Reshaping a minibinder against an ABM domain-containing protein

The surface covered by the binder was formed mostly by two helical stretches of the target, an ABM domain-containing protein from a Myxococcales bacterium, along with a short piece of loop. Small and nonpolar side chains lay there among charged and polar ones. The binder, 83 residues long, met this surface with its second, third and fourth helices.

Target sequence: MSYGRITTVEFNSEQDAEQLKVHYRENAPATFPDAEMMISIQTGPTTAVAVSIYPTKESLDASNEARNALLEGYKASIKSVETIEGEVNLAFAR

Starting binder: SDDDPIDPDALADEVERIGDELERRARGTSSPAKRERYRAFALIAFAIARSPRSRATLRRMSQEQLRRFRRAQLKLAAIAMRQ

The two are predicted to dock like this:
């Protein structure tokens, strides 16, 4: 059963947001190789939403070590993080 | 321009060396905040360099993707080590 995580990040500044945006875009696929799909959306000058889909809840849970390290490394840039998880009902790419 | 071909496994070895340097700095600092930061970035580097699936992901990247990946890794390392 595919399992997803939605992360909403508020940054302290536009520069902070840009810094993590570039890092995530270029490095996240290698950092989180078990993810089936990764989507990162800039929703405002200092806000972003990331969606990641994993084959199982267990594979998503295993990704938490690297994810937590990423959030810790950038904590000086991050104002807030909200995380929700759930089963994936639809993932489609044309 | 960086037209030299990038070997994805050599690139992963570079990422591992970045992780090793960050751990060395974590051991050498008296600042708990810097130590925690160094170790967080080292863990990210090792998540890439020491995972067969992460290395497989790099091997599937185009040369342009590998150049962008490497550039971002070097920028991250510079930021991590100056703070």
């Amino acid at each position: 059963m595919s399992y997803g995580r939605i992360t909403t990040v508020e940054f302290n500044s536009e520069q902070d947001a840009e810094q993590l945006k570039v890092h995530y875009r270029e490095n996240a696929p290698a950092t989180f190789p078990d993810a089936e799909m990764m989507i990162s959306i800039q929703t405002g000058p200092t806000t972003a939403v990331a969606v990641s889909i994993y084959p199982t809840k267990e594979s998503l849970d295993a990704s938490n070590e690297a994810r937590n390290a990423l959030l810790e490394g950038y904590k000086a840039s991050i104002k807030s993080v909200e995380t929700i998880e759930g089963e994936v009902n639809l993932a489609f790419a044309r | 321009s960086d037209d030299d071909p990038i070997d994805p496994d050599a690139l992963a070895d570079e990422v591992e060396r970045i992780g090793d340097e960050l751990e060395r700095r974590a051991r050498g600092t008296s600042s708990p905040a810097k130590r925690e930061r160094y170790r967080a970035f080292a863990l990210i580097a090792f998540a890439i360099a020491r995972s067969p699936r992460s290395r497989a992901t790099l091997r599937r990247m185009s040369q342009e993707q590998l150049r962008r990946f490497r550039r971002a890794q070097l920028k991250l390392a510079a930021i991590a080590m100056r703070q």

All structures and outcomes here were computed, with binding predicted from a model's score for the interface and never measured. Each design was compared with its parent, the best design up to that point.

The first design, p.Ser54His + p.Thr57Trp + p.Arg68Tyr, was far inferior by the score. In the parent, Ser54 and Thr57 of helix 3 had held the target's Ala30 region, the serine by a backbone hydrogen bond and the threonine by packing against Pro29 and Ala30. Arg68 of helix 4 had formed a salt bridge with the target's Glu26. No reliable pose emerged, so crowding by the new rings and loss of the charge were both possible causes.

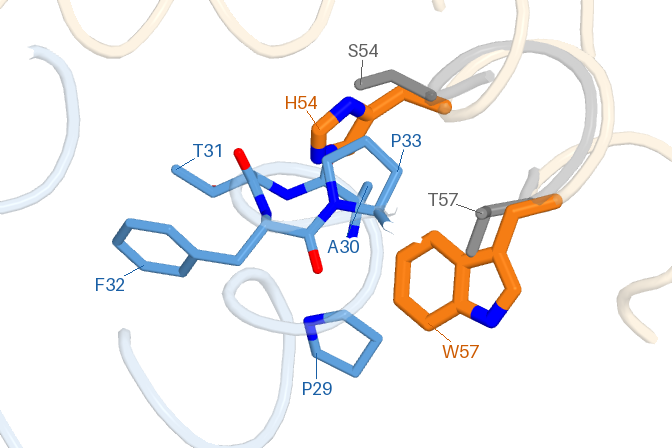
Changes p.Thr57Trp and p.Ser54His, overlaid on the parent's pose near target Pro29 to Pro33, with old side chains gray, new ones orange and target residues blue. Here and below, any dashes link polar atoms that lie close in one sampled model; the discussion ignores those that don't recur across predictions.

The combination p.Ala40His + p.Arg68His + p.Phe69Asn was predicted to destabilize the complex greatly. Binder Ala40, in helix 2, had rested against the target's Ala69 and Glu72, and binder Phe69, in helix 4, against Asn27 and Ala30. The model could not place this design with confidence. Histidine may have been too large at 40, but the other changes were equally suspect.

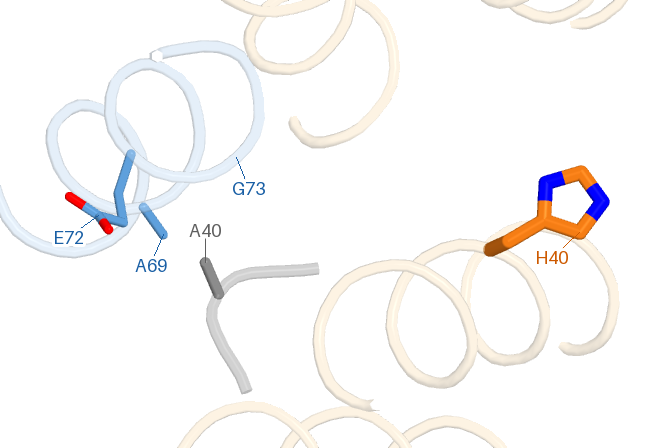
Change p.Ala40His, overlaid on the parent's pose beside target Ala69, Glu72 and Gly73.

With p.Ile44Leu, the modelled interaction got much stronger. Isoleucine at this helix 2 position had touched the target's Ala69 and Leu70; leucine kept both and also reached Ala66. The two residues have the same size, but leucine branches farther from the backbone, which probably suited this nonpolar patch better. Although binder Phe69 lost touch with Ala30, and binder Leu76 with Tyr74, this design became the parent.

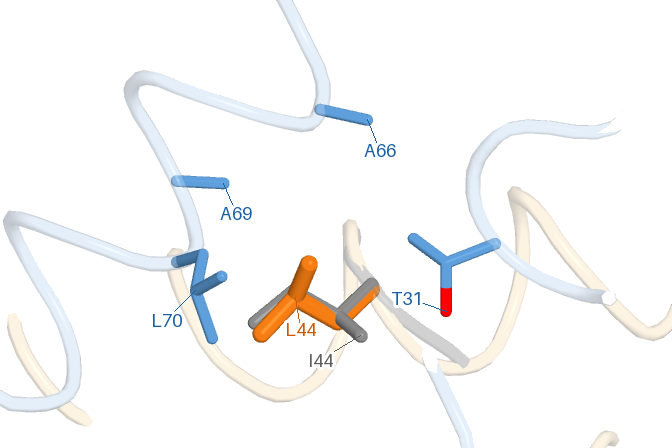
Change p.Ile44Leu among target Thr31, Ala66, Ala69 and Leu70.

Next came p.Glu36Asp + p.Ser54Ala + p.Leu58Phe, which scored far below the parent. Binder Glu36, in helix 2, had paired with the target's Lys75 while lying close to the like-charged Glu72. Alanine removed the hydroxyl that Ser54 offered to Ala30, and phenylalanine enlarged Leu58, which had leaned on that same target residue. Without a trustworthy pose, the loss could not be assigned to any one change.

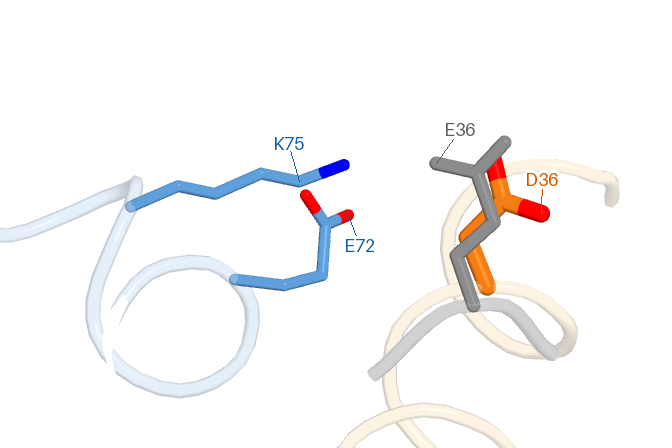
Change p.Glu36Asp near target Glu72 and Lys75.

The change p.Ile48Val weakened the modelled interaction. At this helix 2 position, valine still met the target's Ala30 and Thr31, as isoleucine had, and binder Leu76 regained Tyr74. The contacts therefore did not explain the decline, though a side chain one carbon smaller may have filled the space less well.

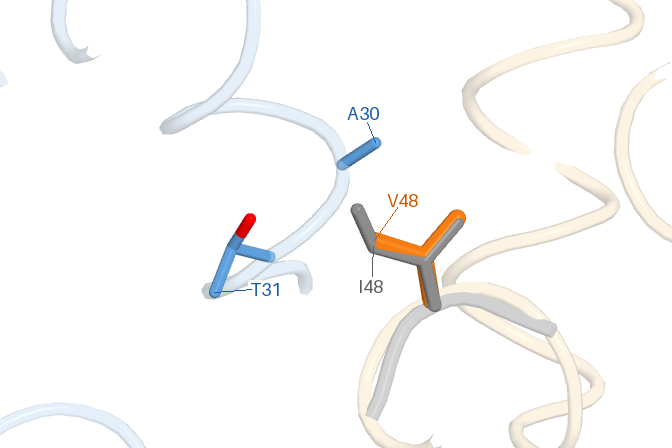
Change p.Ile48Val against target Ala30 and Thr31.

For p.Arg68Glu, the prediction was a large destabilization. The binder's arginine had both packed against the target's Glu26 and paired with its charge, whereas glutamate would bring negative charges together. No dependable pose was found, but repulsion in place of attraction was a natural inference. The earlier tyrosine and histidine at 68 had also given up a full positive charge, albeit alongside other changes.

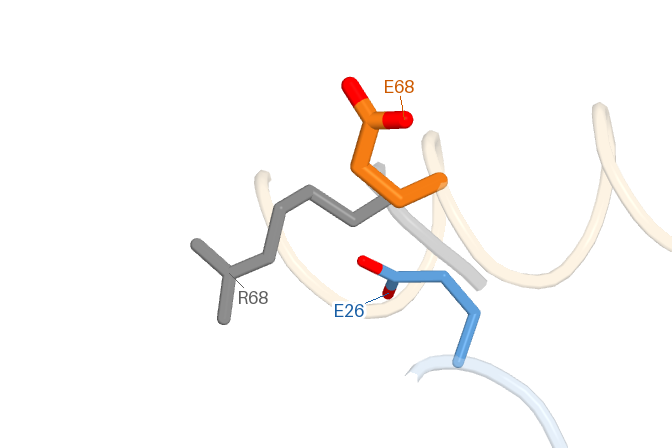
Change p.Arg68Glu beside target Glu26.

The design carrying p.Phe41His was greatly inferior by the score. The phenyl ring, on helix 2, had lain against the target's Gly73 and Tyr74. Histidine kept only Gly73, and binder Ile79 came away from Gln19, although Leu76 recovered its contact with Tyr74. A glycine leaves a flat, exposed stretch of helix, which the smaller, more polar ring probably covered poorly.

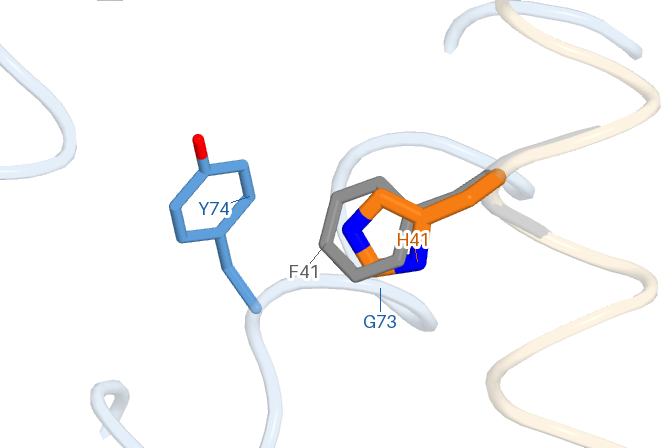
Change p.Phe41His over target Gly73 and Tyr74.

After p.Gln73Met, the modelled interaction was much weaker. The binder's glutamine, on helix 4, had packed against the target's Asn27, which methionine only grazed. Binder Phe69 gained a backbone hydrogen bond to Asn27 and contact with Ala30, but Leu43 left the target's Glu65 and Thr57 left Pro29. An amide was presumably the better neighbour for an asparagine.

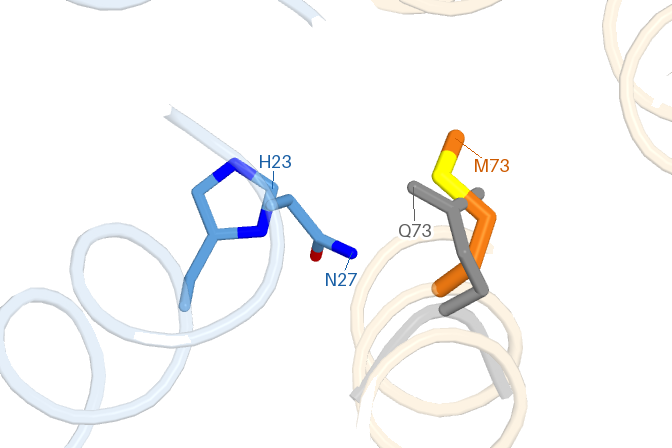
Change p.Gln73Met near target His23 and Asn27.

The change p.Leu76Glu was predicted to stabilize the complex greatly. Leucine, on helix 4, had simply rested against the target's His23, while glutamate formed a hydrogen bond with Tyr74. Histidine and tyrosine rings both carry polar groups, so a carboxylate could plausibly use what leucine could not. Binder Gln73 stopped packing against Asn27, but the design was carried forward as the parent.

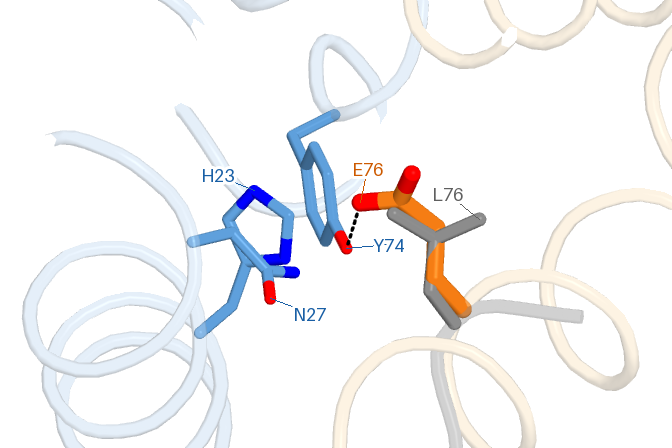
Change p.Leu76Glu among target His23, Asn27 and Tyr74.

Together, p.Glu36Arg + p.Leu43Ile + p.Ala72Ser proved superior by the score. Binder Ala72, on helix 4, had touched the target's Glu26, whereas serine hydrogen-bonded to His23 and Asn27. Ile43 kept leucine's contacts with the target's Glu65 and Ala69. Arg36 ended the like-charge encounter with Glu72, but replaced the salt bridge to Lys75 with a new like-charge pairing, and Ile79 lost Gln19. The serine offered the readiest explanation, though no design tested it alone. All three changes entered the new parent, in which Glu76 also bonded to His23.

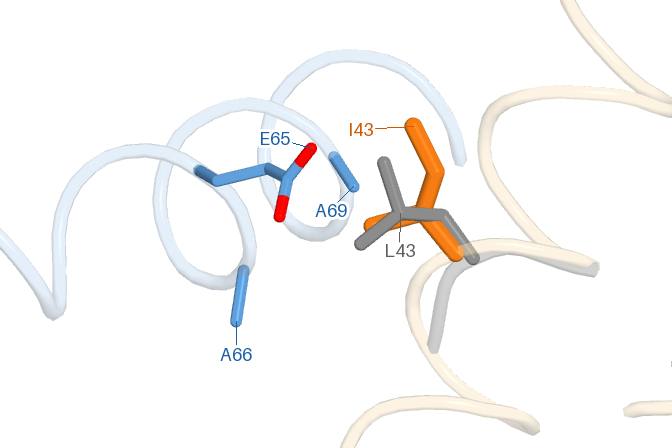
Change p.Leu43Ile beside target Glu65, Ala66 and Ala69.

A much weaker modelled interaction followed p.Ser54Pro + p.Leu58Gln + p.Glu76Gln. Proline removed the hydroxyl at 54 and could have distorted helix 3, while glutamine put a polar group where Leu58 had met the target's Ala30. Gln76 lacked the charge of the glutamate that had bonded to His23 and Tyr74. The pose was too uncertain to separate these effects.

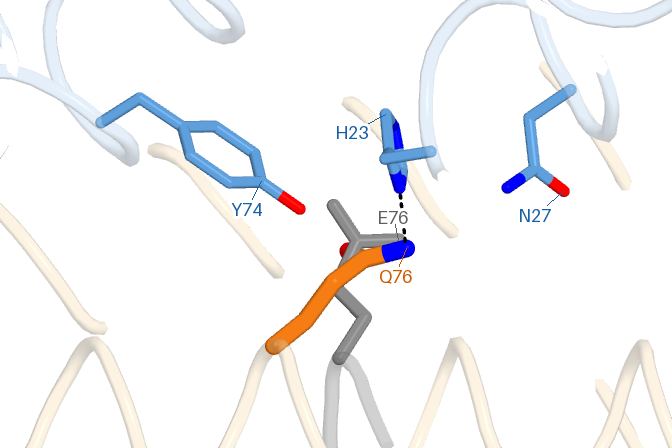
Change p.Glu76Gln near target His23, Asn27 and Tyr74.

The set p.Ile43Val + p.Leu44Asp + p.Ala47Leu was far inferior by the score. Val43 kept the target's Ala69 but lost Glu65. Asp44 also kept Ala69 and bonded to the backbone of Leu70, yet no longer packed against Ala66 or Leu70. Leu47 reached Glu65 and Ala66, where alanine had hardly touched the target, and binder Ser72 and Glu76 both lost their bonds to His23. A charge on the nonpolar patch was a likely cost, though it was not isolated.

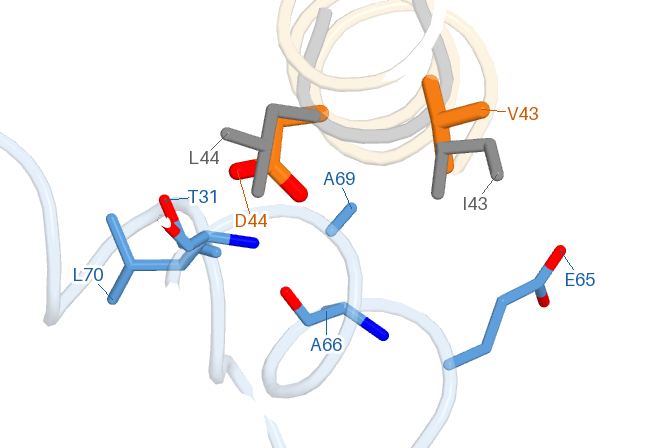
Changes p.Leu44Asp and p.Ile43Val near target Glu65, Ala66, Ala69 and Leu70.

Adding a hydroxyl through p.Phe41Tyr was predicted to destabilize the complex. Tyrosine stayed on the target's Gly73 and hydrogen-bonded to its backbone, but contact with Tyr74 disappeared, as did the bonds from binder Ser72 and Glu76 to His23. Both histidine and tyrosine at 41 thus lost Tyr74, suggesting that this packing was worth more than a new polar contact.

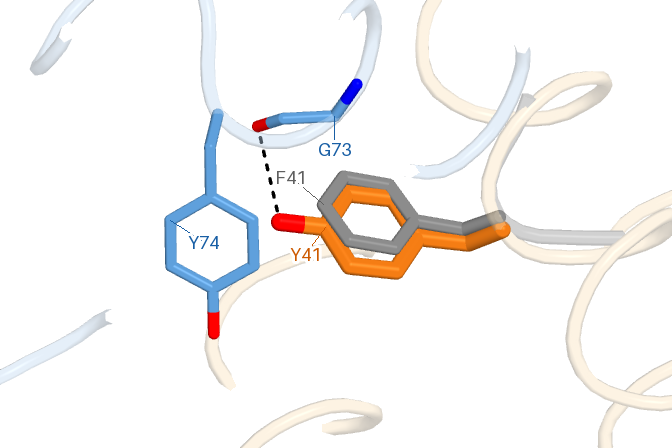
Change p.Phe41Tyr over target Gly73 and Tyr74.

With p.Glu76Tyr, the modelled interaction became far weaker. The ring packed against the target's His23 and bonded to its backbone, but the bond to Tyr74 was gone. Binder Ser72 also lost His23, and Leu58 lost Ala30. Like leucine before it, tyrosine made contact here without supplying the carboxylate that seemed to suit this site.

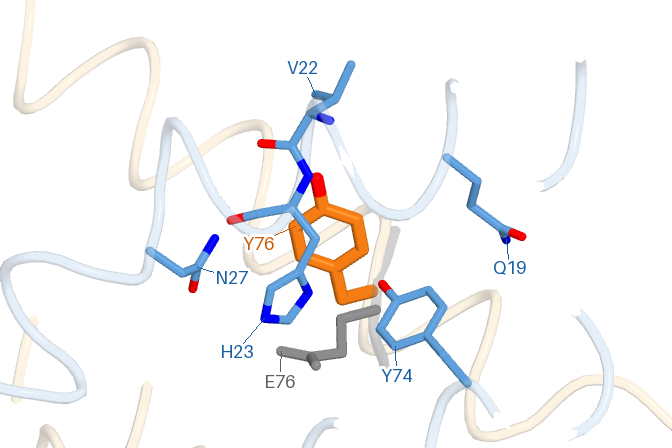
Change p.Glu76Tyr among target Gln19, Val22, His23, Asn27 and Tyr74.

The change p.Leu44Arg was predicted to destabilize the complex severely. Arginine still touched the target's Ala69 and Leu70 but lost Ala66. Binder Phe41 came away from Gly73 and Tyr74, and Glu76 lost its bond to His23. The long, charged side chain apparently fitted this nonpolar patch badly and disturbed its neighbours.

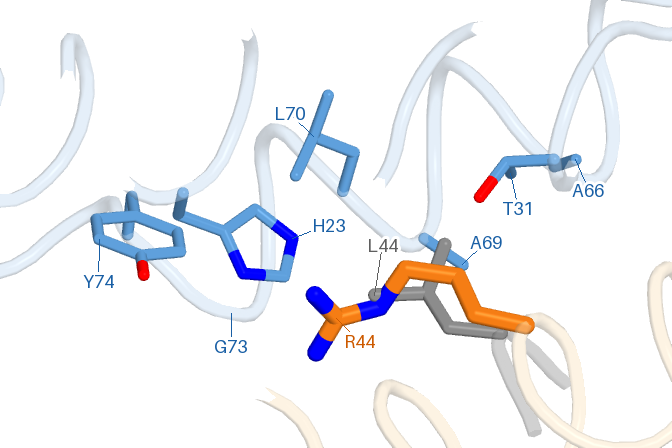
Change p.Leu44Arg near target Ala66, Ala69, Leu70, Gly73 and Tyr74.

The design with p.Ala47Ile was far inferior by the score. Alanine, on helix 2, had only brushed the target's Ala30, Thr31 and Ala66. Isoleucine packed against Ala66, but binder Ile48 lost Thr31 and Ser72 lost its bond to His23. The extra bulk may have wedged the surfaces apart, which would also fit the earlier design containing leucine here.

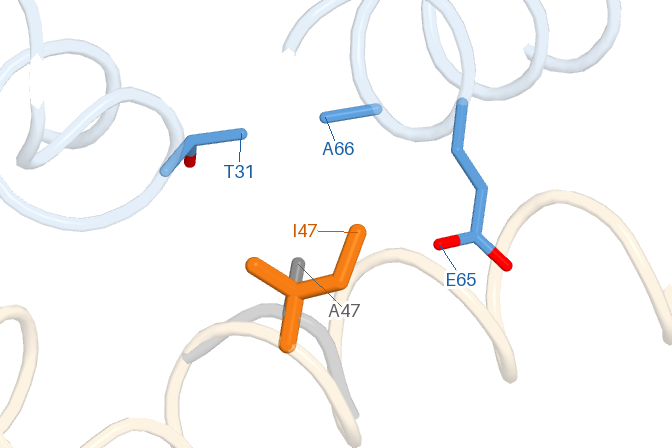
Change p.Ala47Ile near target Thr31, Glu65 and Ala66.

The best design overall carried p.Glu36Arg + p.Leu43Ile + p.Ile44Leu + p.Ala72Ser + p.Leu76Glu. It was far superior to the starting binder by the score, and its interface was predicted with confidence.

Final binder: SDDDPIDPDALADEVERIGDELERRARGTSSPAKRRRYRAFAILAFAIARSPRSRATLRRMSQEQLRRFRRSQLKEAAIAMRQ

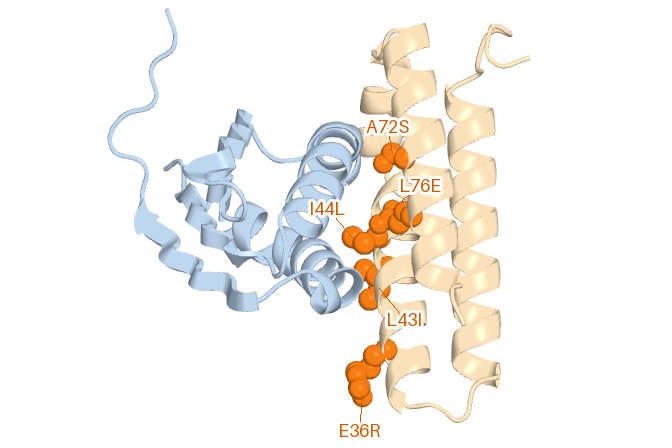
The whole final complex, with the target pale blue, the binder pale orange and side chains that differ from the start as orange spheres.

On binder helix 2, the predictions favored closely fitted nonpolar side chains: leucine at 44 against the target's Ala66, Ala69 and Leu70, phenylalanine at 41 over Gly73 and Tyr74, isoleucine at 48 against Ala30 and Thr31, and a small alanine at 47. On helix 4 they favored polar partners: arginine at 68 for Glu26, glutamine at 73 for Asn27, and glutamate at 76 for His23 and Tyr74. Serine at 72, Arg36 and Ile43 were supported only as a group. Binder Ala40, Ser54, Thr57, Leu58 and Phe69 were changed only in unfavorable combinations, and the salt bridge from Arg53 to the target's Asp34 went untested. The predictions argued against charge at 44, polar rings at 41, bulk at 47, a shorter side chain at 48, an acid at 68, methionine at 73, and leucine or tyrosine at 76.